Swapping side chains on a minibinder against a mixed strand and loop surface

The surface this binder covers is built mostly from strands and their neighboring loops, with exposed tyrosines, a tryptophan and a cysteine among charged side chains. It belongs to a target listed as Flagellin, PadR, transcription factor, DNA.8A, and the sequence may represent just one domain.

Target sequence: MRKDIPLHQYPKDVQIATHMIGLNYKRPYIRHGRRYYKPYRNYFCSALSGPDYETLRKMEKKGYVVSGKPGEKGIYFWMTREGLDWLGEKIRIRIHDPRD

The starting minibinder, 80 residues long: GKRIIWFSAKDFEKKSEKEKNRIKNSAIKIIAKKDPEPSQYEMEVLKENPESLAMVLAQINKESYEKDGELYVKISVDED

Computed backbone of the complex, before any changes:
């Protein structure tokens, strides 16, 4: 079984995306030599400014995330199917649909 | 006891403040049961945004549907 690549070695957008779907806490499973993951969550709370927010807005322009309505204190983002596919290619994991 | 409702952001906005608080408190318990990661700050942001709350609840509860662009999620609300 191959060890996971350390999170800090990925680009920041990949790091945020893995956190968003809970991969920083749960590990992918292996079946027939392939790595799979079913997200138990798909959301990220960001401040209304700062490096996380700027990264998420860039991902939104690419179609990888969608944002909710901004509140006084912060804003929620979640991954699109296109975003999950992009993330899966970057980390070499097949990411299931969270709602299956 | 508990009461079952179909939560939507549109219907939520029409409810009294007391009923809104009851629903929000129950929804936060549902989320916390599945995902311990959101801090109190992150939960407060969610309580301010019923559209985002519906989206998060729909990822946790399998009984959800979309009708006329509005997301509905089946949740249990504490009556007390």
């Amino acid at each position: 079984m191959r060890k996971d690549i350390p999170l800090h070695q990925y680009p920041k957008d990949v790091q945020i995306a893995t956190h968003m779907i809970g991969l920083n806490y749960k590990r992918p499973y292996i079946r027939h030599g392939r790595r799979y993951y079913k997200p138990y969550r798909n959301y990220f709370c960001s401040a209304l400014s700062g490096p996380d927010y700027e990264t998420l807005r860039k991902m939104e322009k690419k179609g990888y995330v969608v944002s909710g309505k901004p509140g006084e204190k912060g804003i929620y983002f979640w991954m699109t199917r296109e975003g999950l596919d992009w993330l899966g290619e970057k980390i070499r994991i097949r990411i299931h649909d969270p709602r299956d | 006891g508990k009461r079952i409702i179909w939560f939507s952001a549109k219907d939520f906005e029409k409810k009294s403040e007391k009923e809104k608080n009851r629903i929000k408190n129950s929804a936060i318990k549902i989320i916390a049961k599945k995902d311990p990661e959101p801090s109190q700050y992150e939960m407060e942001v969610l309580k301010e945004n019923p559209e985002s709350l519906a989206m998060v609840l729909a990822q946790i509860n399998k009984e959800s549907y979309e009708k006329d662009g509005e997301l509905y999620v089946k949740i249990s609300v504490d009556e007390d």

All structures and binding changes here are computed predictions, not laboratory measurements. Each candidate carries one or two swaps and is compared with the design it is made from, the best so far, called the incumbent.

Candidate 1 makes two swaps in binder helix 3. E42 rests against target C45 and forms a backbone hydrogen bond with Y76, while V45 nestles among target C45, K73, G74 and Y76. What are E42K and V45K likely to do to binding?

Result: Likely diminish it. No reliable bound arrangement emerges. Two long, positive side chains may fit poorly in a snug site near target K73, though their effects cannot be separated.

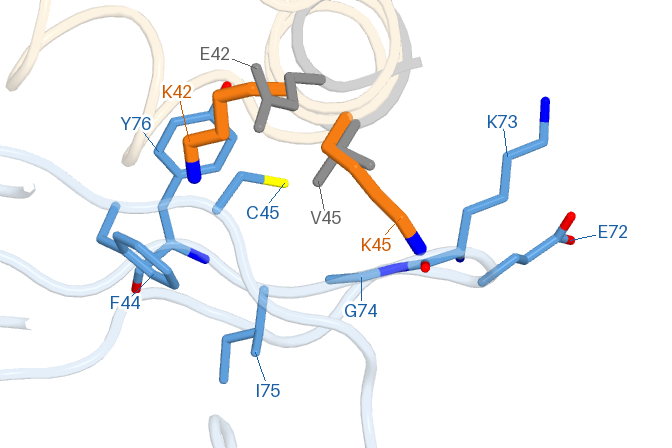
E42K and V45K laid onto the earlier pose, with old side chains gray, new ones orange and target residues, including C45, K73 and Y76, blue. In every panel, a dashed line is a polar contact in that particular model; the description keeps to bonds found in a majority of the models.

Candidate 2 carries Y41D and L46A, also in helix 3. Binder Y41 lies against target K73 and hydrogen bonds to its backbone, and L46 leans on target Y76. Is this variant a predicted improvement over the incumbent?

Result: No, it's a step backward, and its placement is uncertain. Both swaps shrink the side chain, probably removing useful packing.

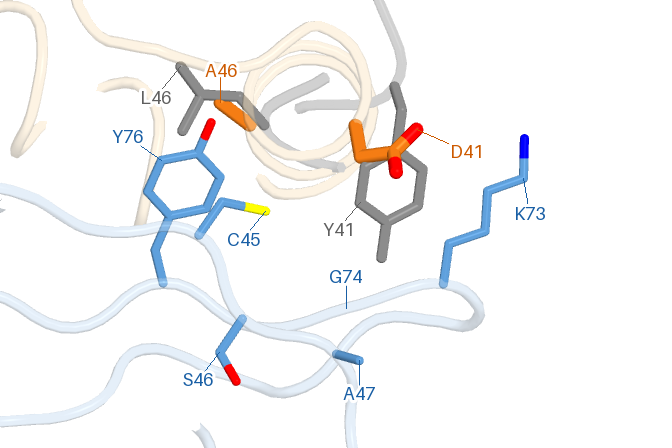
Y41D and L46A laid onto the earlier pose, near target C45, K73 and Y76.

Candidate 3 carries E37Q. In a binder loop, E37 hydrogen bonds to target H19, touches Y25 and forms a salt bridge with R41. Is the variant expected to bind less or more avidly than the incumbent?

Result: About equally avidly in the prediction, so the swap is not kept. Q37 retains only the Y25 contact. Binder E48 gains contacts with target G71, E72 and K73, which may offset the losses.

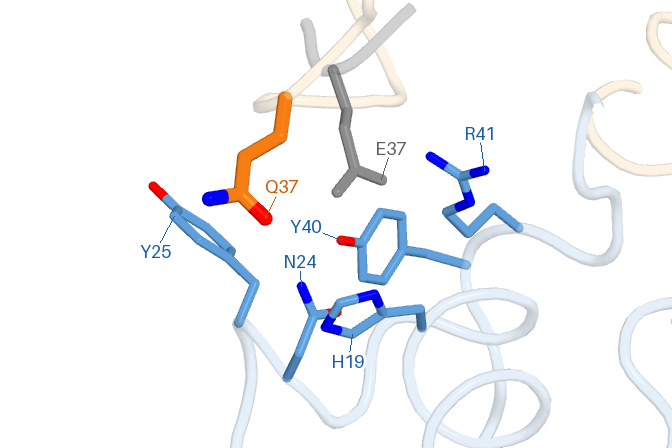
E37Q with target H19, Y25 and R41.

Candidate 4 alters helix 4, where binder S52 grazes target G68, K69 and Y76, and Q59 meets target N42 and hydrogen bonds to its backbone. Do S52D and Q59N give better predicted affinity?

Result: No, poorer predicted affinity, with no dependable pose. Asparagine may fall short of the backbone, or aspartate's charge may be unwelcome near target Y76.

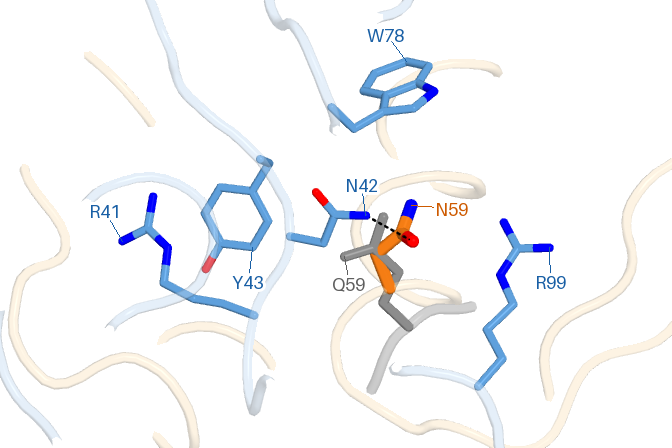
Q59N with target R41, N42 and Y43.

Candidate 5 changes only binder L46, the helix 3 leucine against target Y76. What's L46K likely to do to binding?

Result: Likely diminish it greatly. The binder cannot be placed with confidence. The aromatic ring presumably suits a compact nonpolar partner better than a flexible, charged one.

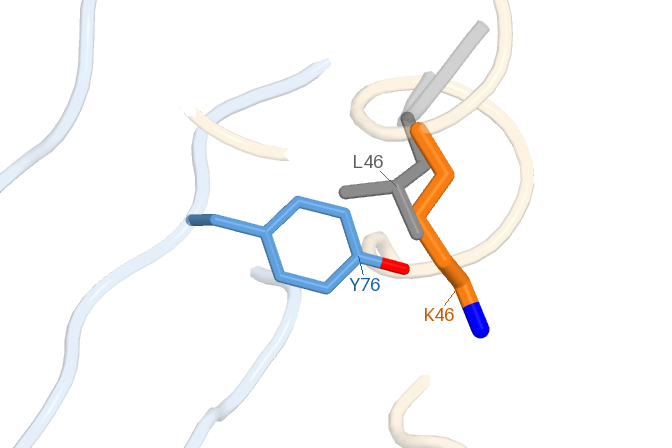
L46K laid onto the earlier pose, beside target Y76.

Candidate 6 pairs L46V with E48K. Binder L46 touches target Y76, and E48, in the same helix, hydrogen bonds to the backbone of target E72 close to its negative charge. Is the variant a predicted improvement?

Result: No, it's a step backward. V46 still reaches target Y76, but K48 loses the hydrogen bond and sits near positive target K73. Binder Q59 also loses its bond to target N42. One repulsion seems to replace another, and contacts gained by binder E42 and M55 apparently do not compensate.

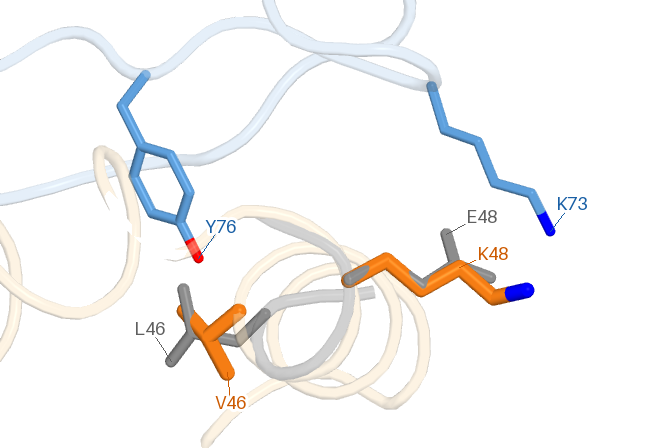
L46V and E48K near target K73 and Y76, with the old binder laid onto the new pose.

Candidate 7 carries V56P, at a helix 4 valine that contacts target Y43. Should it bind less or more avidly than the incumbent?

Result: Less avidly, by prediction, and without a trustworthy pose. Proline lacks the backbone hydrogen that helices use for bonding, so it may distort this one.

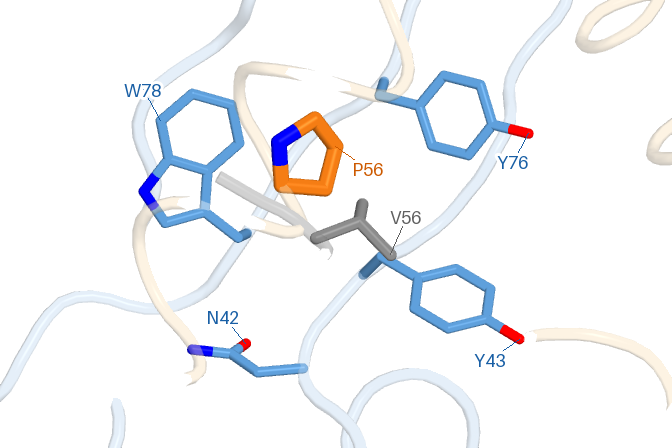
V56P with target Y43, Y76 and W78.

Candidate 8 combines E42V and L46F. Binder E42 contacts target C45 and Y76, and L46 also meets Y76. Does the pair give better predicted affinity?

Result: No, far poorer predicted affinity. With no reliable pose, contacts cannot explain it. Valine's weak preference for helices and phenylalanine's bulk are both plausible causes.

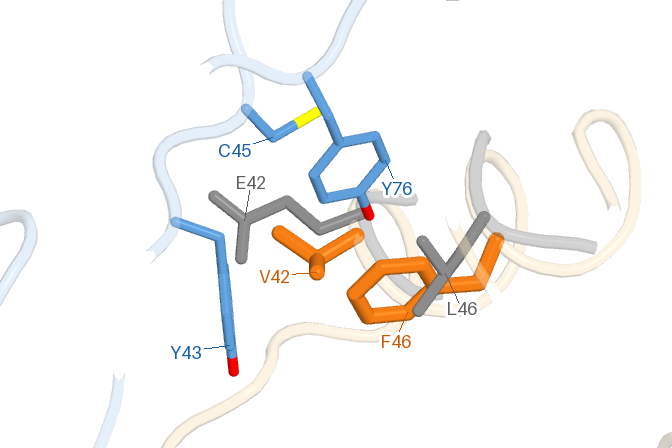
E42V and L46F with target Y43, C45 and Y76.

Candidate 9 changes binder N49, a loop residue just after helix 3 that brushes target K69, P70 and G71. What's N49L likely to do to binding?

Result: Likely enhance it, and this candidate becomes the incumbent. L49 extends its light contact to target G74 and Y76, and binder E48 no longer sits close to the like charge of target E72. Extra nonpolar cover and eased repulsion may both contribute.

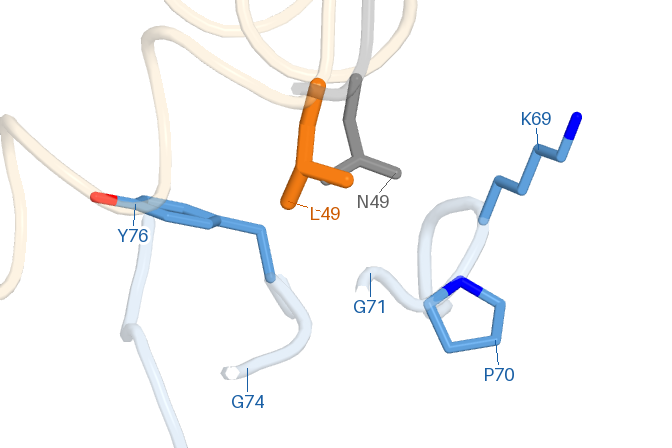
N49L with target K69, P70, G71, G74 and Y76.

Candidate 10 adds M43D and V45S in helix 3. Binder M43 only skims target Y76, whereas V45 fits against target C45, K73, G74 and Y76. Is this a predicted improvement over the incumbent?

Result: No, it's a large step backward. D43 makes no lasting contact, and S45 only grazes its neighbors. Binder Y41 loses its bond to target K73, and E42 its packing against target C45. A small polar serine probably underfills the site, although the aspartate may share the blame.

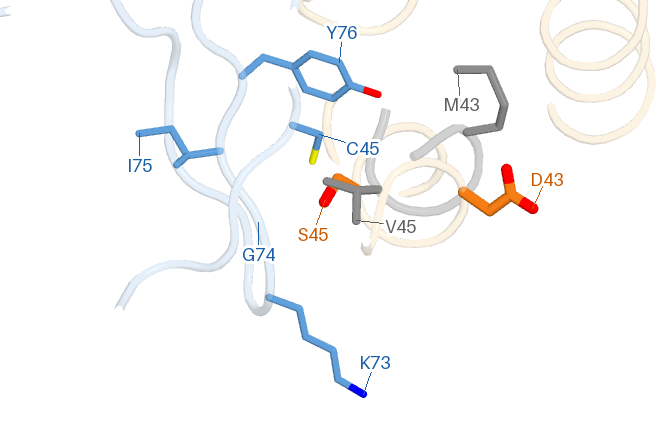
M43D and V45S with target C45, K73, G74 and Y76.

Candidate 11 carries I60Y, at a helix 4 isoleucine with no consistent target contact. Is the variant expected to bind less or more avidly?

Result: More avidly, as modelled, so I60Y joins N49L in the incumbent. Y60 lies against target Y43 and hydrogen bonds to both Y43 and the Y40 backbone. Binder E42 gains a salt bridge with target R41, while D35 loses some packing. Tyrosine's reach and hydroxyl appear to engage a patch that isoleucine misses.

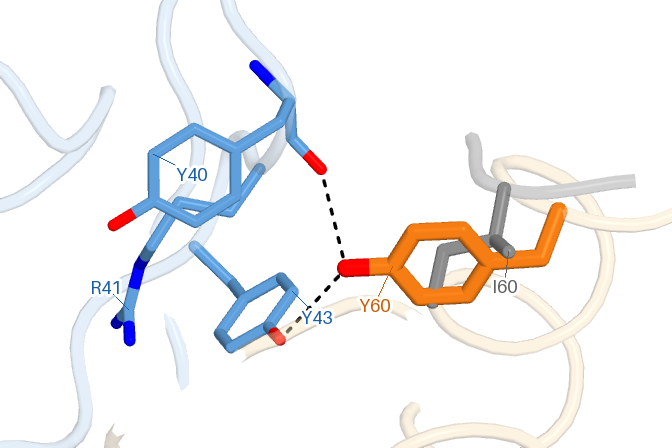
I60Y with target Y40, R41 and Y43.

Candidate 12 returns to binder V56, which now touches target Y43 and Y76. Does V56L give better predicted affinity than the incumbent has?

Result: No, poorer predicted affinity. L56 keeps both contacts, but binder Y60 loses its packing and hydrogen bond with target Y43. The larger leucine may displace its neighbor one helical turn away.

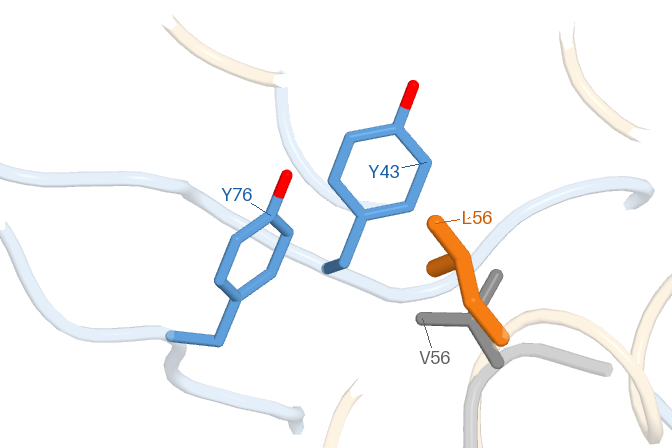
V56L with target Y43 and Y76.

Candidate 13 changes adjacent binder loop residues. In the incumbent, E37 rests on target Y25, and P38 has no regular partner. What are E37Q and P38F likely to do to binding?

Result: Likely enhance it, and both are carried forward. Q37 keeps target Y25 and hydrogen bonds to N24 and Y40, while F38 lightly touches target R41, Y43 and Y76. E37Q alone is neutral in the starting design, so replacing proline may let the loop settle differently, but P38F is not tested alone.

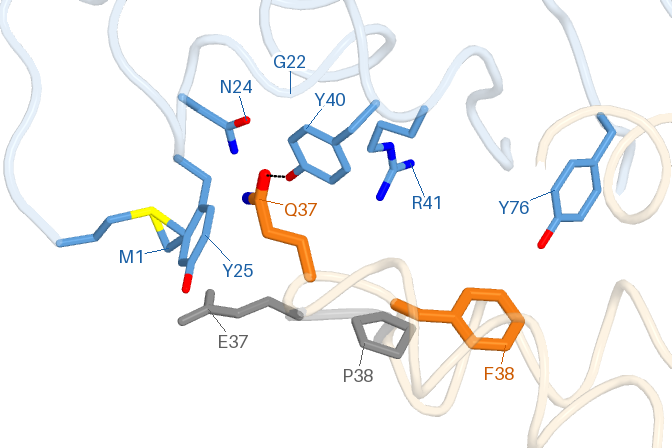
E37Q and P38F with target N24, Y25, Y40, R41 and Y76.

Candidate 14 makes the single swap L46F, where the binder's leucine still sits against target Y76. Is it a predicted improvement?

Result: No, it's a large step backward. F46 contacts target Y76, but binder V56 loses that same ring, and Y41 loses a hydrogen bond to the target A47 backbone. The bulkier side chain seems to disturb the surrounding fit, suggesting that size matters here as well as nonpolar character.

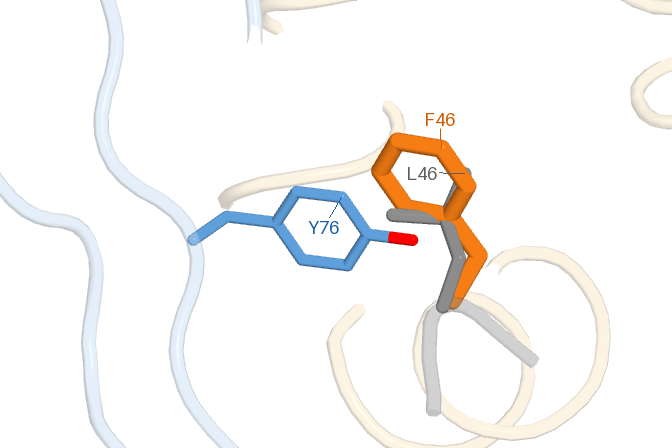
L46F beside target Y76.

Candidate 15 carries Q37A. The binder's loop glutamine hydrogen bonds to target N24 and Y40 and touches Y25. Should the variant bind less or more avidly than the incumbent?

Result: About equally avidly, as computed, and Q37 stays. A37 merely brushes target Y40 and R41, while binder D35 picks up a hydrogen bond to Y40. The glutamine's bonds thus look replaceable, which hints that position 38 matters in the earlier gain.

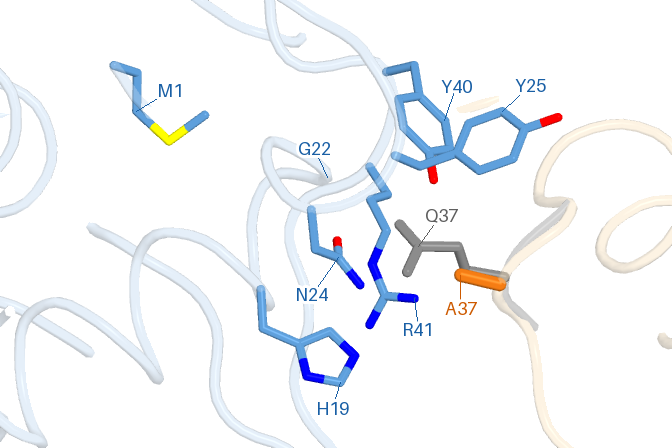
Q37A with target N24, Y25, Y40 and R41.

Candidate 16 changes binder E42, which from helix 3 forms a salt bridge with target R41, lies against C45 and makes a backbone hydrogen bond with Y76. Does E42V give better predicted affinity?

Result: No, far poorer predicted affinity, and no convincing pose. Valine, like the lysine tried earlier, cannot pair with arginine, and its branched shape may also strain the helix.

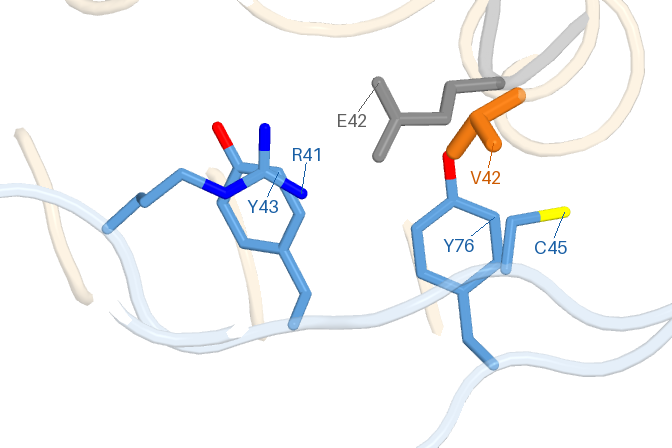
E42V laid onto the earlier pose, near target R41, C45 and Y76.

Candidate 17 changes binder M55, a helix 4 methionine resting on target W78. What's M55I likely to do to binding?

Result: Likely nothing, and the incumbent stands. I55 also meets target W78, which appears to accept either nonpolar shape.

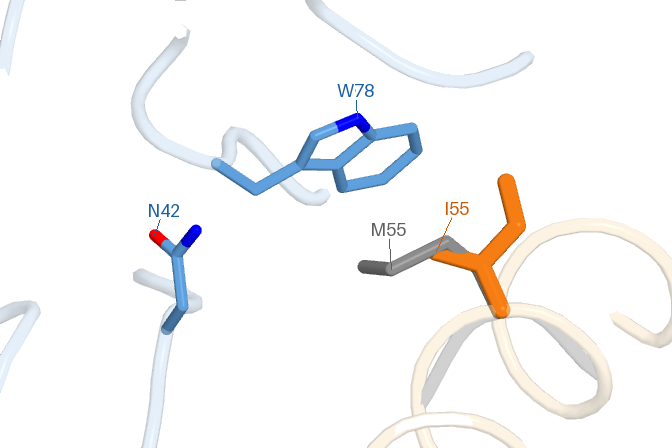
M55I with target N42 and W78.

The best design overall is candidate 13, which carries E37Q, P38F, N49L and I60Y. It is predicted to bind far better than the starting design, and its interface is modelled with confidence.

Final sequence: GKRIIWFSAKDFEKKSEKEKNRIKNSAIKIIAKKDPQFSQYEMEVLKELPESLAMVLAQYNKESYEKDGELYVKISVDED

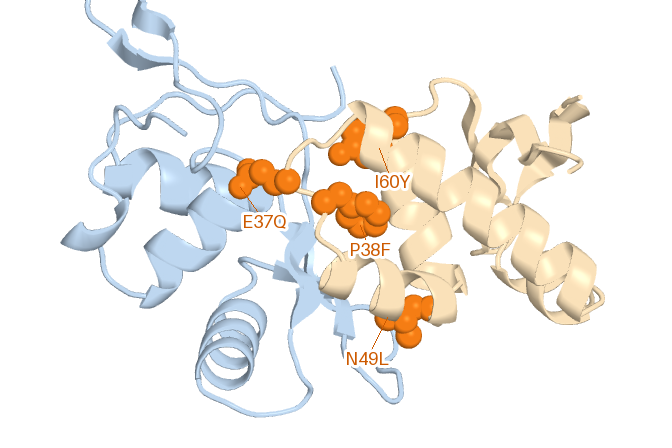
The whole final complex, with the target pale blue, the binder pale orange and the side chains from E37Q, P38F, N49L and I60Y as orange spheres.

The predictions favor a binder whose helix 3 fits closely over target C45 and Y76. That means glutamate at binder position 42, within reach of target R41, and leucine at 46. Valine at 45 and tyrosine at 41 also appear important, though the evidence comes from paired swaps. On helix 4, they favor a compact valine at 56 and a tyrosine at 60, sharing target Y43, with glutamine at 59 probably useful for reaching target N42.

In the binder's loops, the predictions prefer leucine at 49 and phenylalanine at 38, the latter introduced alongside glutamine at 37. Position 37 itself is tolerant, and 55 accepts methionine or isoleucine. They argue against lysine or phenylalanine at 46, valine at 42, proline or leucine at 56 and, less certainly, polar or charged side chains at 45. Around target Y43 and Y76, a swap can keep its own contact and still fare worse, so the favored side chain is one that also leaves its neighbors' contacts in place.